Designing a small binder for a Bacillales helix-turn-helix regulator

The target is a helix-turn-helix transcriptional regulator from Bacillales, or possibly one domain of it.

Target sequence: MMNEYCDAVIKNSTRHLSPVVKKAVDYIHLHLDHSLSLNEIAAILHVNSSHLSRKFKQDMNMTIIDYINQRRVEEAKLYLQRGNISITEIAFMVGFNDLNYFTRVFKKFTSFTPSQYMKSEQDI

The site combines helical residues, including Y79, E89, F92 and M93, with loop residues such as D33, N84 and N97, so it offers hydrophobic, acidic and neutral polar groups. The binder is a helical miniprotein of 91 residues, and every substitution below is made in it.

Starting binder: QQQEEEDSAFLARAQQGDEDYEVDEDEARALLDRFARRAFPDDEDLRDRVVRKVLREFGARDRDERNLKAFVEIFRRVFKEEYRAYLRSQQ

Predicted starting complex, target first:
Amino acid sequence: MMNEYCDAVIKNSTRHLSPVVKKAVDYIHLHLDHSLSLNEIAAILHVNSSHLSRKFKQDMNMTIIDYINQRRVEEAKLYLQRGNISITEIAFMVGFNDLNYFTRVFKKFTSFTPSQYMKSEQDI
Amino acid sequence: QQQEEEDSAFLARAQQGDEDYEVDEDEARALLDRFARRAFPDDEDLRDRVVRKVLREFGARDRDERNLKAFVEIFRRVFKEEYRAYLRSQQ
């Protein structure tokens, strides 16, 4: 019973996204390899960018930019584990335009640089 | 190694700041071929299909939409999809 209650609460909190935020998440997932900005997403959704930013932070507990970056980092992990392409190429493929920025973002979300992450996976 | 880092940095800089930069088709094909050889080292047919898919989708754009940004977006999407499938096939 307690596990079922906890599961229901978790599902409600993740399924109870406001419509504009749900649409933004869906758009981000479909266009992750494109240039994405708050203003572009707000324009596509026909909403004010400040409104989208506030609602997104309220519902997701992170900014839209942090969310986009987090999704790109998760993709990069896959390539770092098994990839035969360089870290610079991985950053490009997942949507970053600047290797230094990619490195900072990757470390923010994983506590490792891309190079450190690749090595830690090879050791185990 | 040096070439692959130069190619990736070139694409990132071009997309970021030089939207007027025109991509020559011969240079685009050479770039795609180099990237595909690194991504799919043991499958020549896959390399050819992926490169052709990028060039076909880019060439299908209207003239005013055939810019470097569109090229980079098609390149990322096609290569990412195929590279994910390729890595899964290596399991």

All structures and outcomes here are computed predictions, and none is a laboratory measurement.

Suppose Q15D, V51I and R84L are introduced into the starting binder. What happens to its binding? It is predicted to improve. In helix 1, Q15 only grazes the target, whereas D15 accepts a hydrogen bond from the target's N97. In helix 4, L84 gives up arginine's salt bridge to the target's E75 but still lies against the target's Y79, a suitable neighbor for leucine. Position 51 makes no lasting contact either way. Elsewhere, the binder's S8 gains a hydrogen bond to the backbone of the target's L99. The credit cannot be divided, and all three substitutions enter the running best.

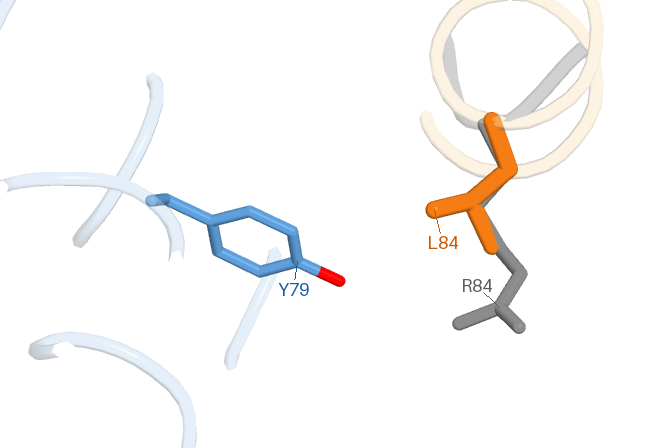
R84L beside the target's Y79, with the old binder laid onto the new pose; in the close-ups, old side chains are gray, new ones orange and target residues blue. Each close-up shows one of several predicted models, with close polar atoms joined by dashes; a bond that most other predictions lack is treated as absent in the text.

A quick check on D7G, S8A and A39M: gain, loss or wash? A large predicted loss. Alanine at 8 lacks the hydroxyl that bonds to the target's L99 backbone. In helix 2, M39 presses against the target's I85, which A39 only brushes, and the binder's K80 loses its salt bridge to the target's D33. Position 7 stays off the interface, though glycine may loosen its helix.

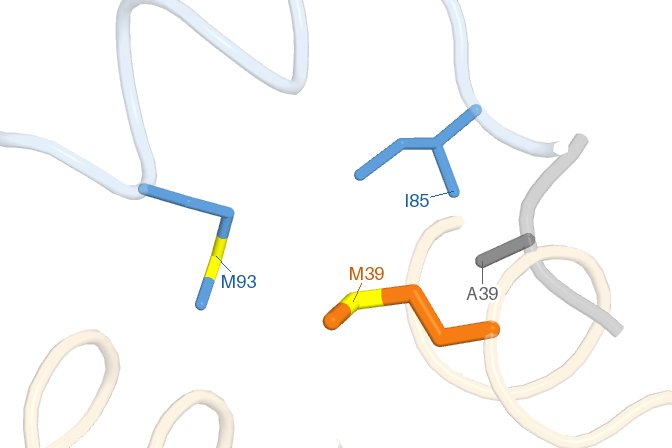
A39M with the target's I85 and M93.

Compared with the running best, does the version with F75V, R76F and L87I bind better? No, predicted binding declines, and the pose shifts. V75 no longer reaches the target's F92. F76 finds contacts with the target's E89, F92 and M93, but cannot reproduce arginine's hydrogen bonds to the F92 backbone and N97. I87 touches more of the target, adding L78 and Y79 to R82, which evidently does not compensate.

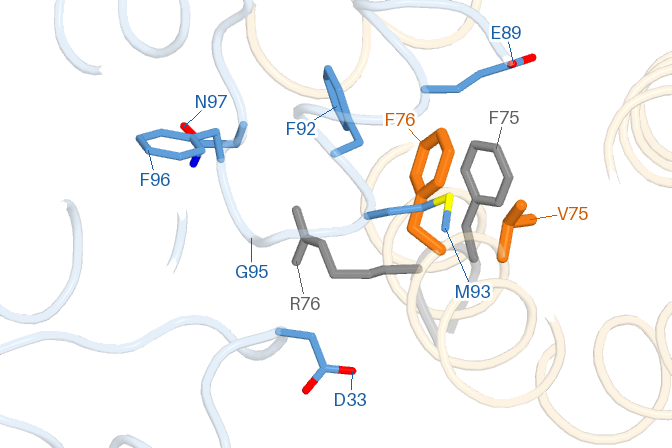
R76F and F75V with the target's D33, E89, F92, M93 and N97.

What happens if A39P goes in alone? Binding is expected to weaken sharply, and the binder can no longer be placed reliably. A39 has little direct contact to lose, only a light touch on the target's I85. Proline lacks a backbone NH and probably distorts helix 2, which also carries the binder's interface residues F35 and R38.

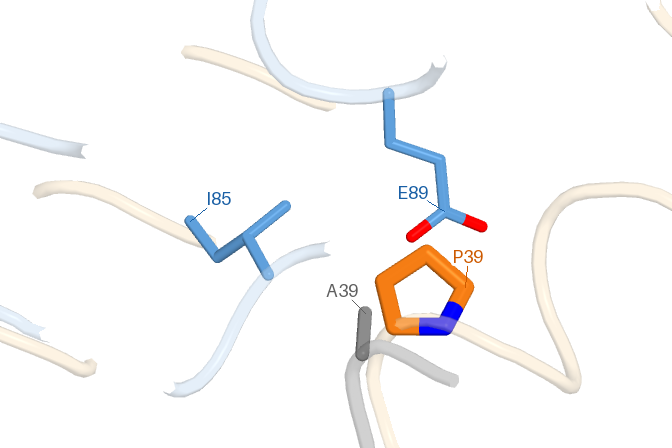
A39P near the target's I85 and E89.

Are E4H, V72I and K80E a gain, a loss or a wash? A large computed loss, with no trustworthy pose. In the running best, E4 touches the target's T88, V72 meets its F92, and K80 forms salt bridges with its D33 and E75. Putting glutamate between those acids should turn attraction into repulsion, making K80E the likeliest culprit, although it is not tested alone.

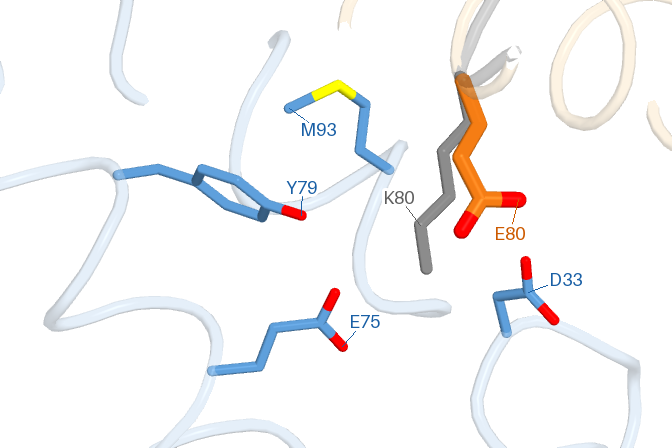
K80E, laid onto the earlier design's pose, with the target's D33, E75, Y79 and M93.

Do A39R, F75W and F79L improve on the running best? No, predicted binding falls steeply, and the pose becomes uncertain. The binder's F75 normally rests on the target's F92, and its F79 on the target's E89 and M93. Enlarging one ring while removing the other may spoil that fit, and arginine at 39 needs far more room than alanine.

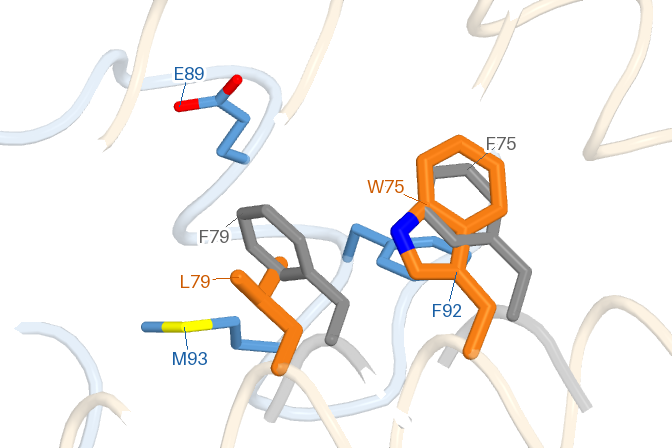
F79L and F75W with the target's E89, F92 and M93.

Suppose the binder takes N67T. What follows? Probably little change in predicted binding. This loop position has no lasting target contact with either small polar residue, and the substitution is not kept.

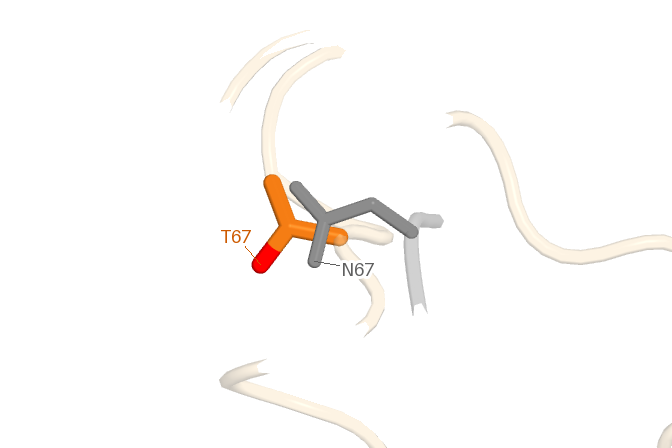
N67T, with no target residue close enough to draw.

Gain, loss or wash for L11M, A39Q and F79Y? A heavy predicted loss, leaving no dependable pose. L11 sits against the target's F92, where a more flexible methionine may fit less snugly. Tyrosine adds a hydroxyl to the ring that meets the target's E89 and M93, and glutamine adds bulk near its I85. Any of these could be responsible.

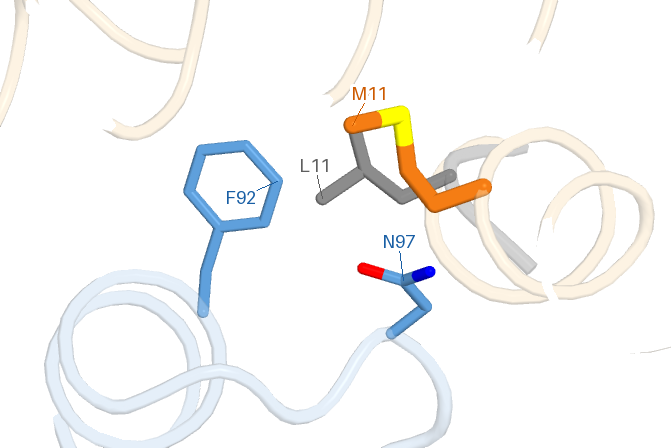
L11M with the target's F92 and N97.

Does the E22P version bind better than the running best? No, the predictions are on a par. Neither residue engages the target, and a loop can often accommodate proline more easily than a helix can. The running best keeps E22.

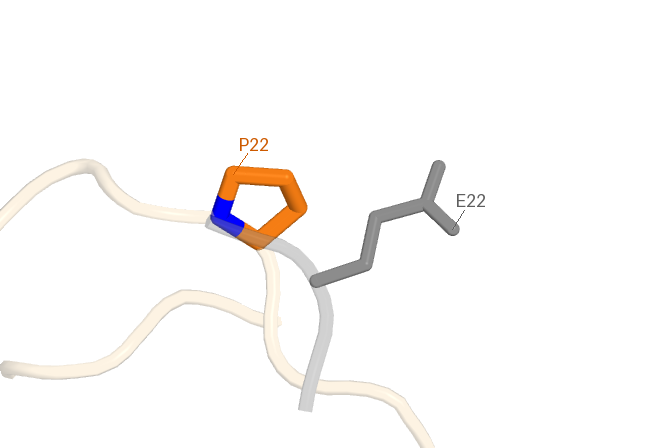
E22P, with no target residue within drawing range.

What would D18G do to binding? It is predicted to improve it. Position 18 lies in a loop and makes no lasting target contact before or after, so the contacts do not explain the gain. Glycine might let the loop turn more comfortably, but that is conjecture. G18 is carried forward.

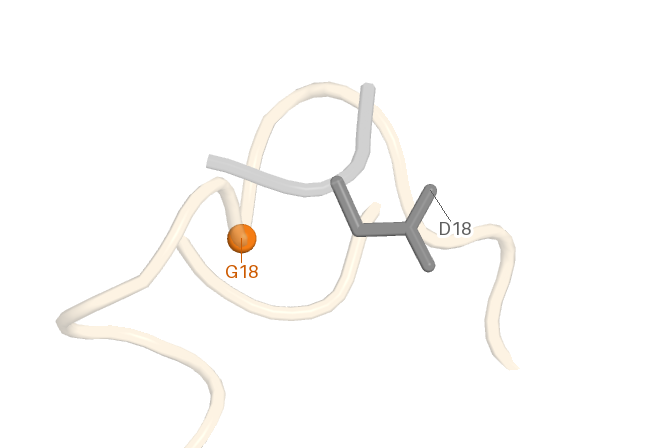
D18G, with the old binder laid onto the new pose and no target residue near enough to draw.

And E4D, L11M and R76H: gain, loss or wash? A large loss in the prediction, with the binder's placement in doubt. E4 hydrogen-bonds to the target's T88 in the running best, and L11 touches its F92. R76 stretches along the target's D33, F92, M93 and G95 while hydrogen-bonding to the F92 backbone and N97. Histidine is probably too short for that job, though the other substitutions may contribute.

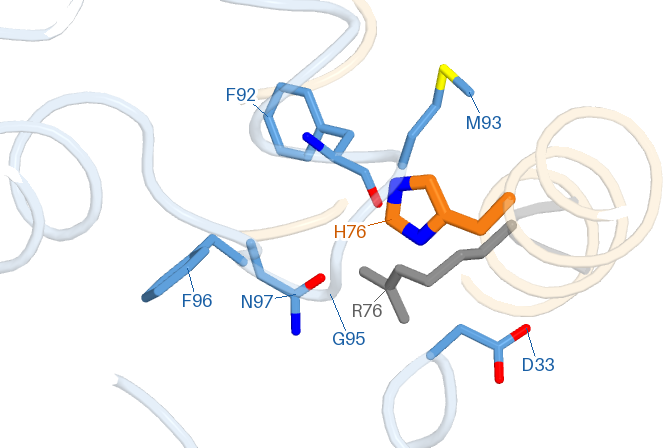
R76H with the target's D33, F92, M93, G95 and N97.

Set against the running best, does R76M improve binding? No, computed binding drops sharply, and no reliable pose emerges. This candidate isolates position 76. Methionine is long and flexible but has neither arginine's charge nor its hydrogen-bond donors. Together with the phenylalanine and histidine results, this suggests that the pocket by the target's F92 and N97 needs both reach and a polar tip.

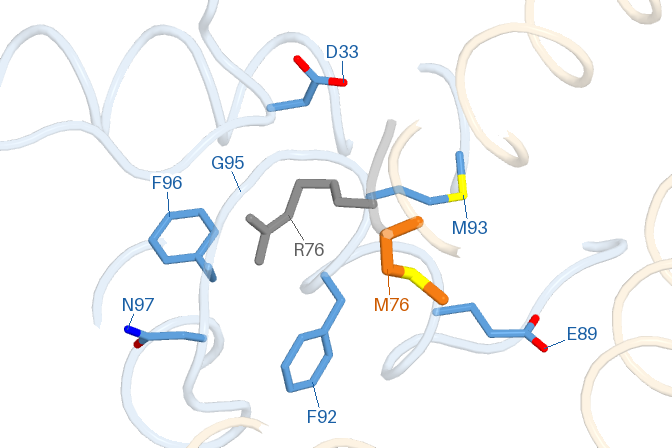
R76M with the target's D33, F92, M93, G95 and N97.

Suppose A39Q, K69M and F75Y are made together. How does binding respond? It is expected to weaken greatly, and the pose is unresolved. Methionine cannot keep K69's salt bridge to the target's E40, and tyrosine brings a hydroxyl to the ring beside the target's F92. A39 lies just short of the target's N84, I85 and E89. Every replacement tried there accompanies a large predicted loss, hinting that a small, helix-friendly residue suits it.

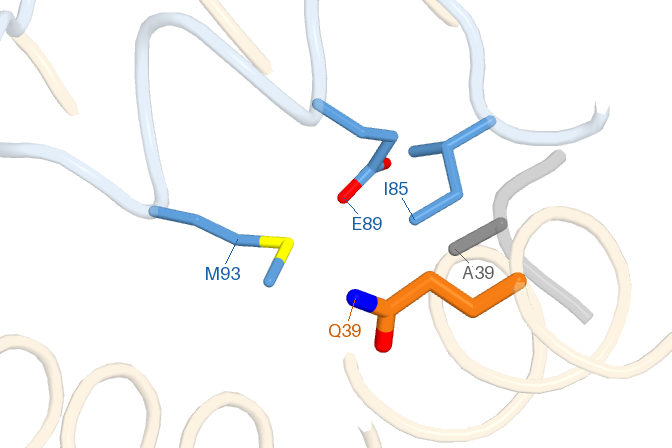
A39Q with the target's I85, E89 and M93.

A quick verdict on L32M, R38N and L87I: gain, loss or wash? A predicted gain. In helix 2, N38 trades arginine's salt bridge with the target's E89 for a hydrogen bond and close contact, so a positive charge appears unnecessary here. I87 settles against the target's R82, which L87 only skims, while position 32 stays off the interface. The binder's L11 also gains contact with the target's N97, and its E4 no longer sits near the like-charged target E89. No substitution can claim the gain alone, and all three join the running best.

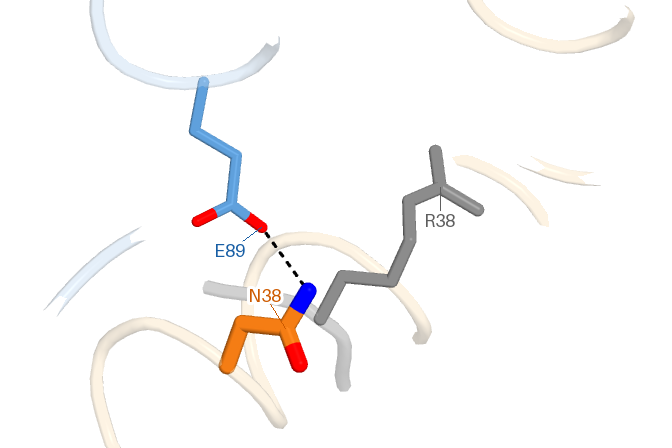
R38N with the target's E89.

Does the candidate with A12F, V72A and K80R outdo the running best? No, modelled binding declines. R80 retains the salt bridges to the target's D33 and E75, and A72 still touches its F92. F12 exchanges alanine's contact with the target's D98 for T88, F92, F96 and N97, but the binder's S8 loses its backbone partner and its F35 leaves the target's F92. The added ring may be displacing useful neighbors.

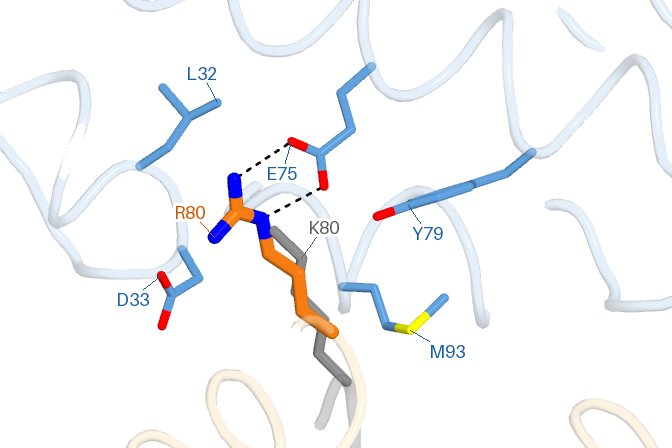
K80R with the target's D33, E75, Y79 and M93.

What if S8K, N38S and V72A are introduced? Binding is predicted to weaken a great deal. K8 touches the target's L99 but loses the hydrogen bond to its backbone. S38 still bonds to the target's E89 and adds a backbone hydrogen bond with its N84, yet lacks asparagine's close packing. A72 remains against the target's F92. The binder's L11, A12 and F79 also lose contacts, suggesting a looser fit overall.

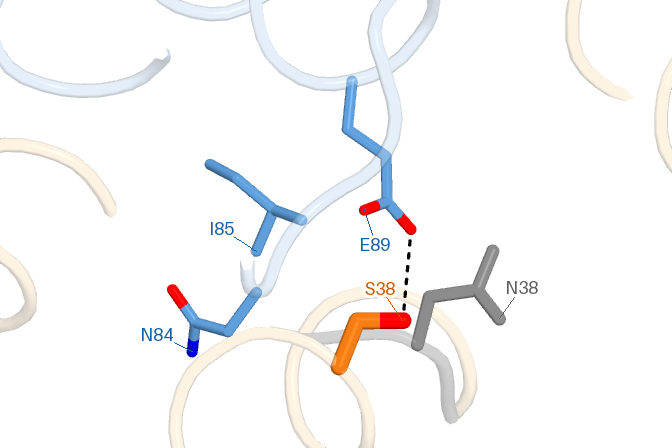
N38S with the target's N84, I85 and E89.

Is S8N a gain, a loss or a wash? A wash, by prediction. Asparagine preserves the hydrogen bond to the target's L99 backbone. Since the candidates with alanine or lysine lose that bond and fare much worse, a compact polar side chain seems to suit this position, although both carry other substitutions. S8 stays.

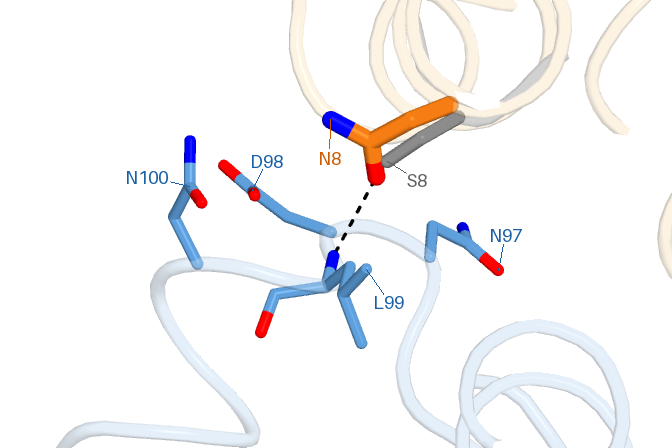
S8N with the target's N97, D98, L99 and N100.

Compared with the running best, do L11H, D15A and F75I improve binding? No, the prediction is far worse. H11 puts a polar ring against the target's F92 and T88, and A15 cannot hydrogen-bond to the target's N97. I75 still meets the target's F92, but the binder's F79 loses the target's E89 and M93. Both polar anchoring and hydrophobic fit appear to suffer.

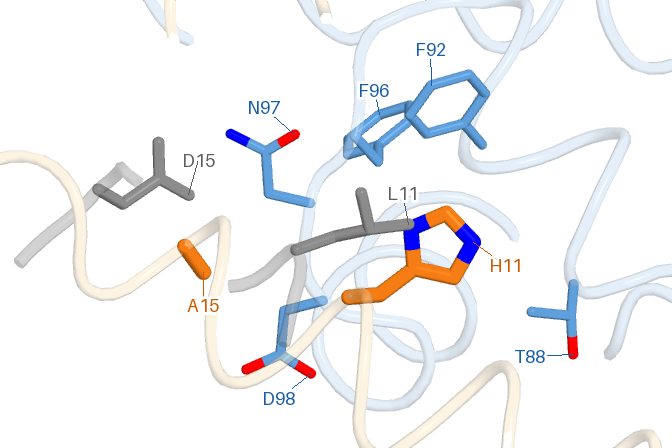
L11H and D15A with the target's T88, F92, N97 and D98.

Suppose Q3D, D15N and I87L go in. What happens to binding? It is expected to weaken. N15 keeps the hydrogen bond to the target's N97, L87 still meets its R82, and position 3 remains out of contact. The binder's F79 slips from the target's E89, but otherwise the contacts explain little.

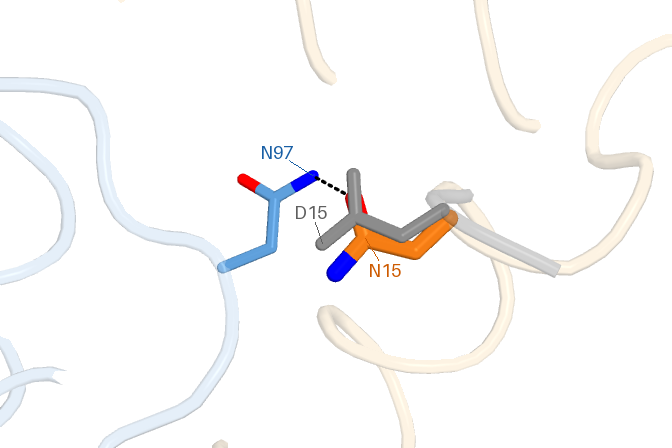
D15N with the target's N97.

The best design overall carries Q15D, V51I, R84L, D18G, L32M, R38N and L87I. It is predicted to bind far better than the starting binder, with a confidently modelled interface.

Final binder: QQQEEEDSAFLARADQGGEDYEVDEDEARALMDRFARNAFPDDEDLRDRVIRKVLREFGARDRDERNLKAFVEIFRRVFKEEYLAYIRSQQ

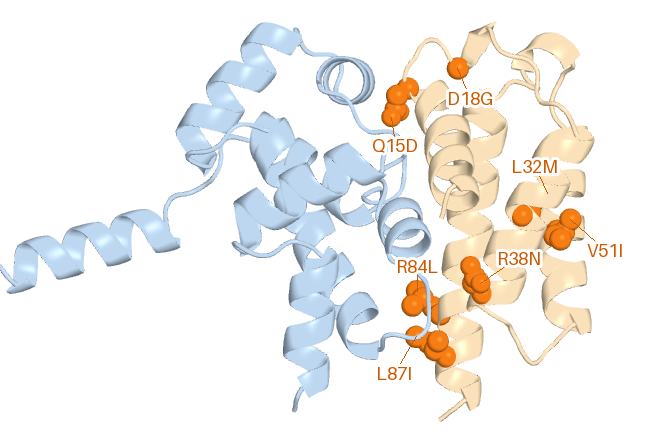
The whole final complex, with the target pale blue, the binder pale orange and side chains that differ from the start as orange spheres.

The predictions favor a hydrophobic cluster around the target's F92 and M93, supplied by the binder's L11, F35, V72, F75 and F79. Further along helix 4, the binder's Y83 and L84 cover the target's Y79, with Y83 also hydrogen-bonding to the target's N84, and the binder's I87 meets the target's R82.

Around that cluster, they favor well-placed polar groups. Arginine at binder position 76, bonding to the target's F92 backbone and N97, has the most direct support. The others rest largely on combined substitutions: a positive residue at 80 for the target's D33 and E75, serine or asparagine at 8 for its L99 backbone, aspartate at 15 for its N97, and asparagine at 38 for its E89. Glycine in the loop at 18 is also favored, for reasons the contacts leave open.

The predictions argue against proline at binder position 39 and against replacing R76. More tentatively, they discourage bulk at 12 or 39, an acid at 80, and changes to L11, F75 or F79, even ones that look conservative.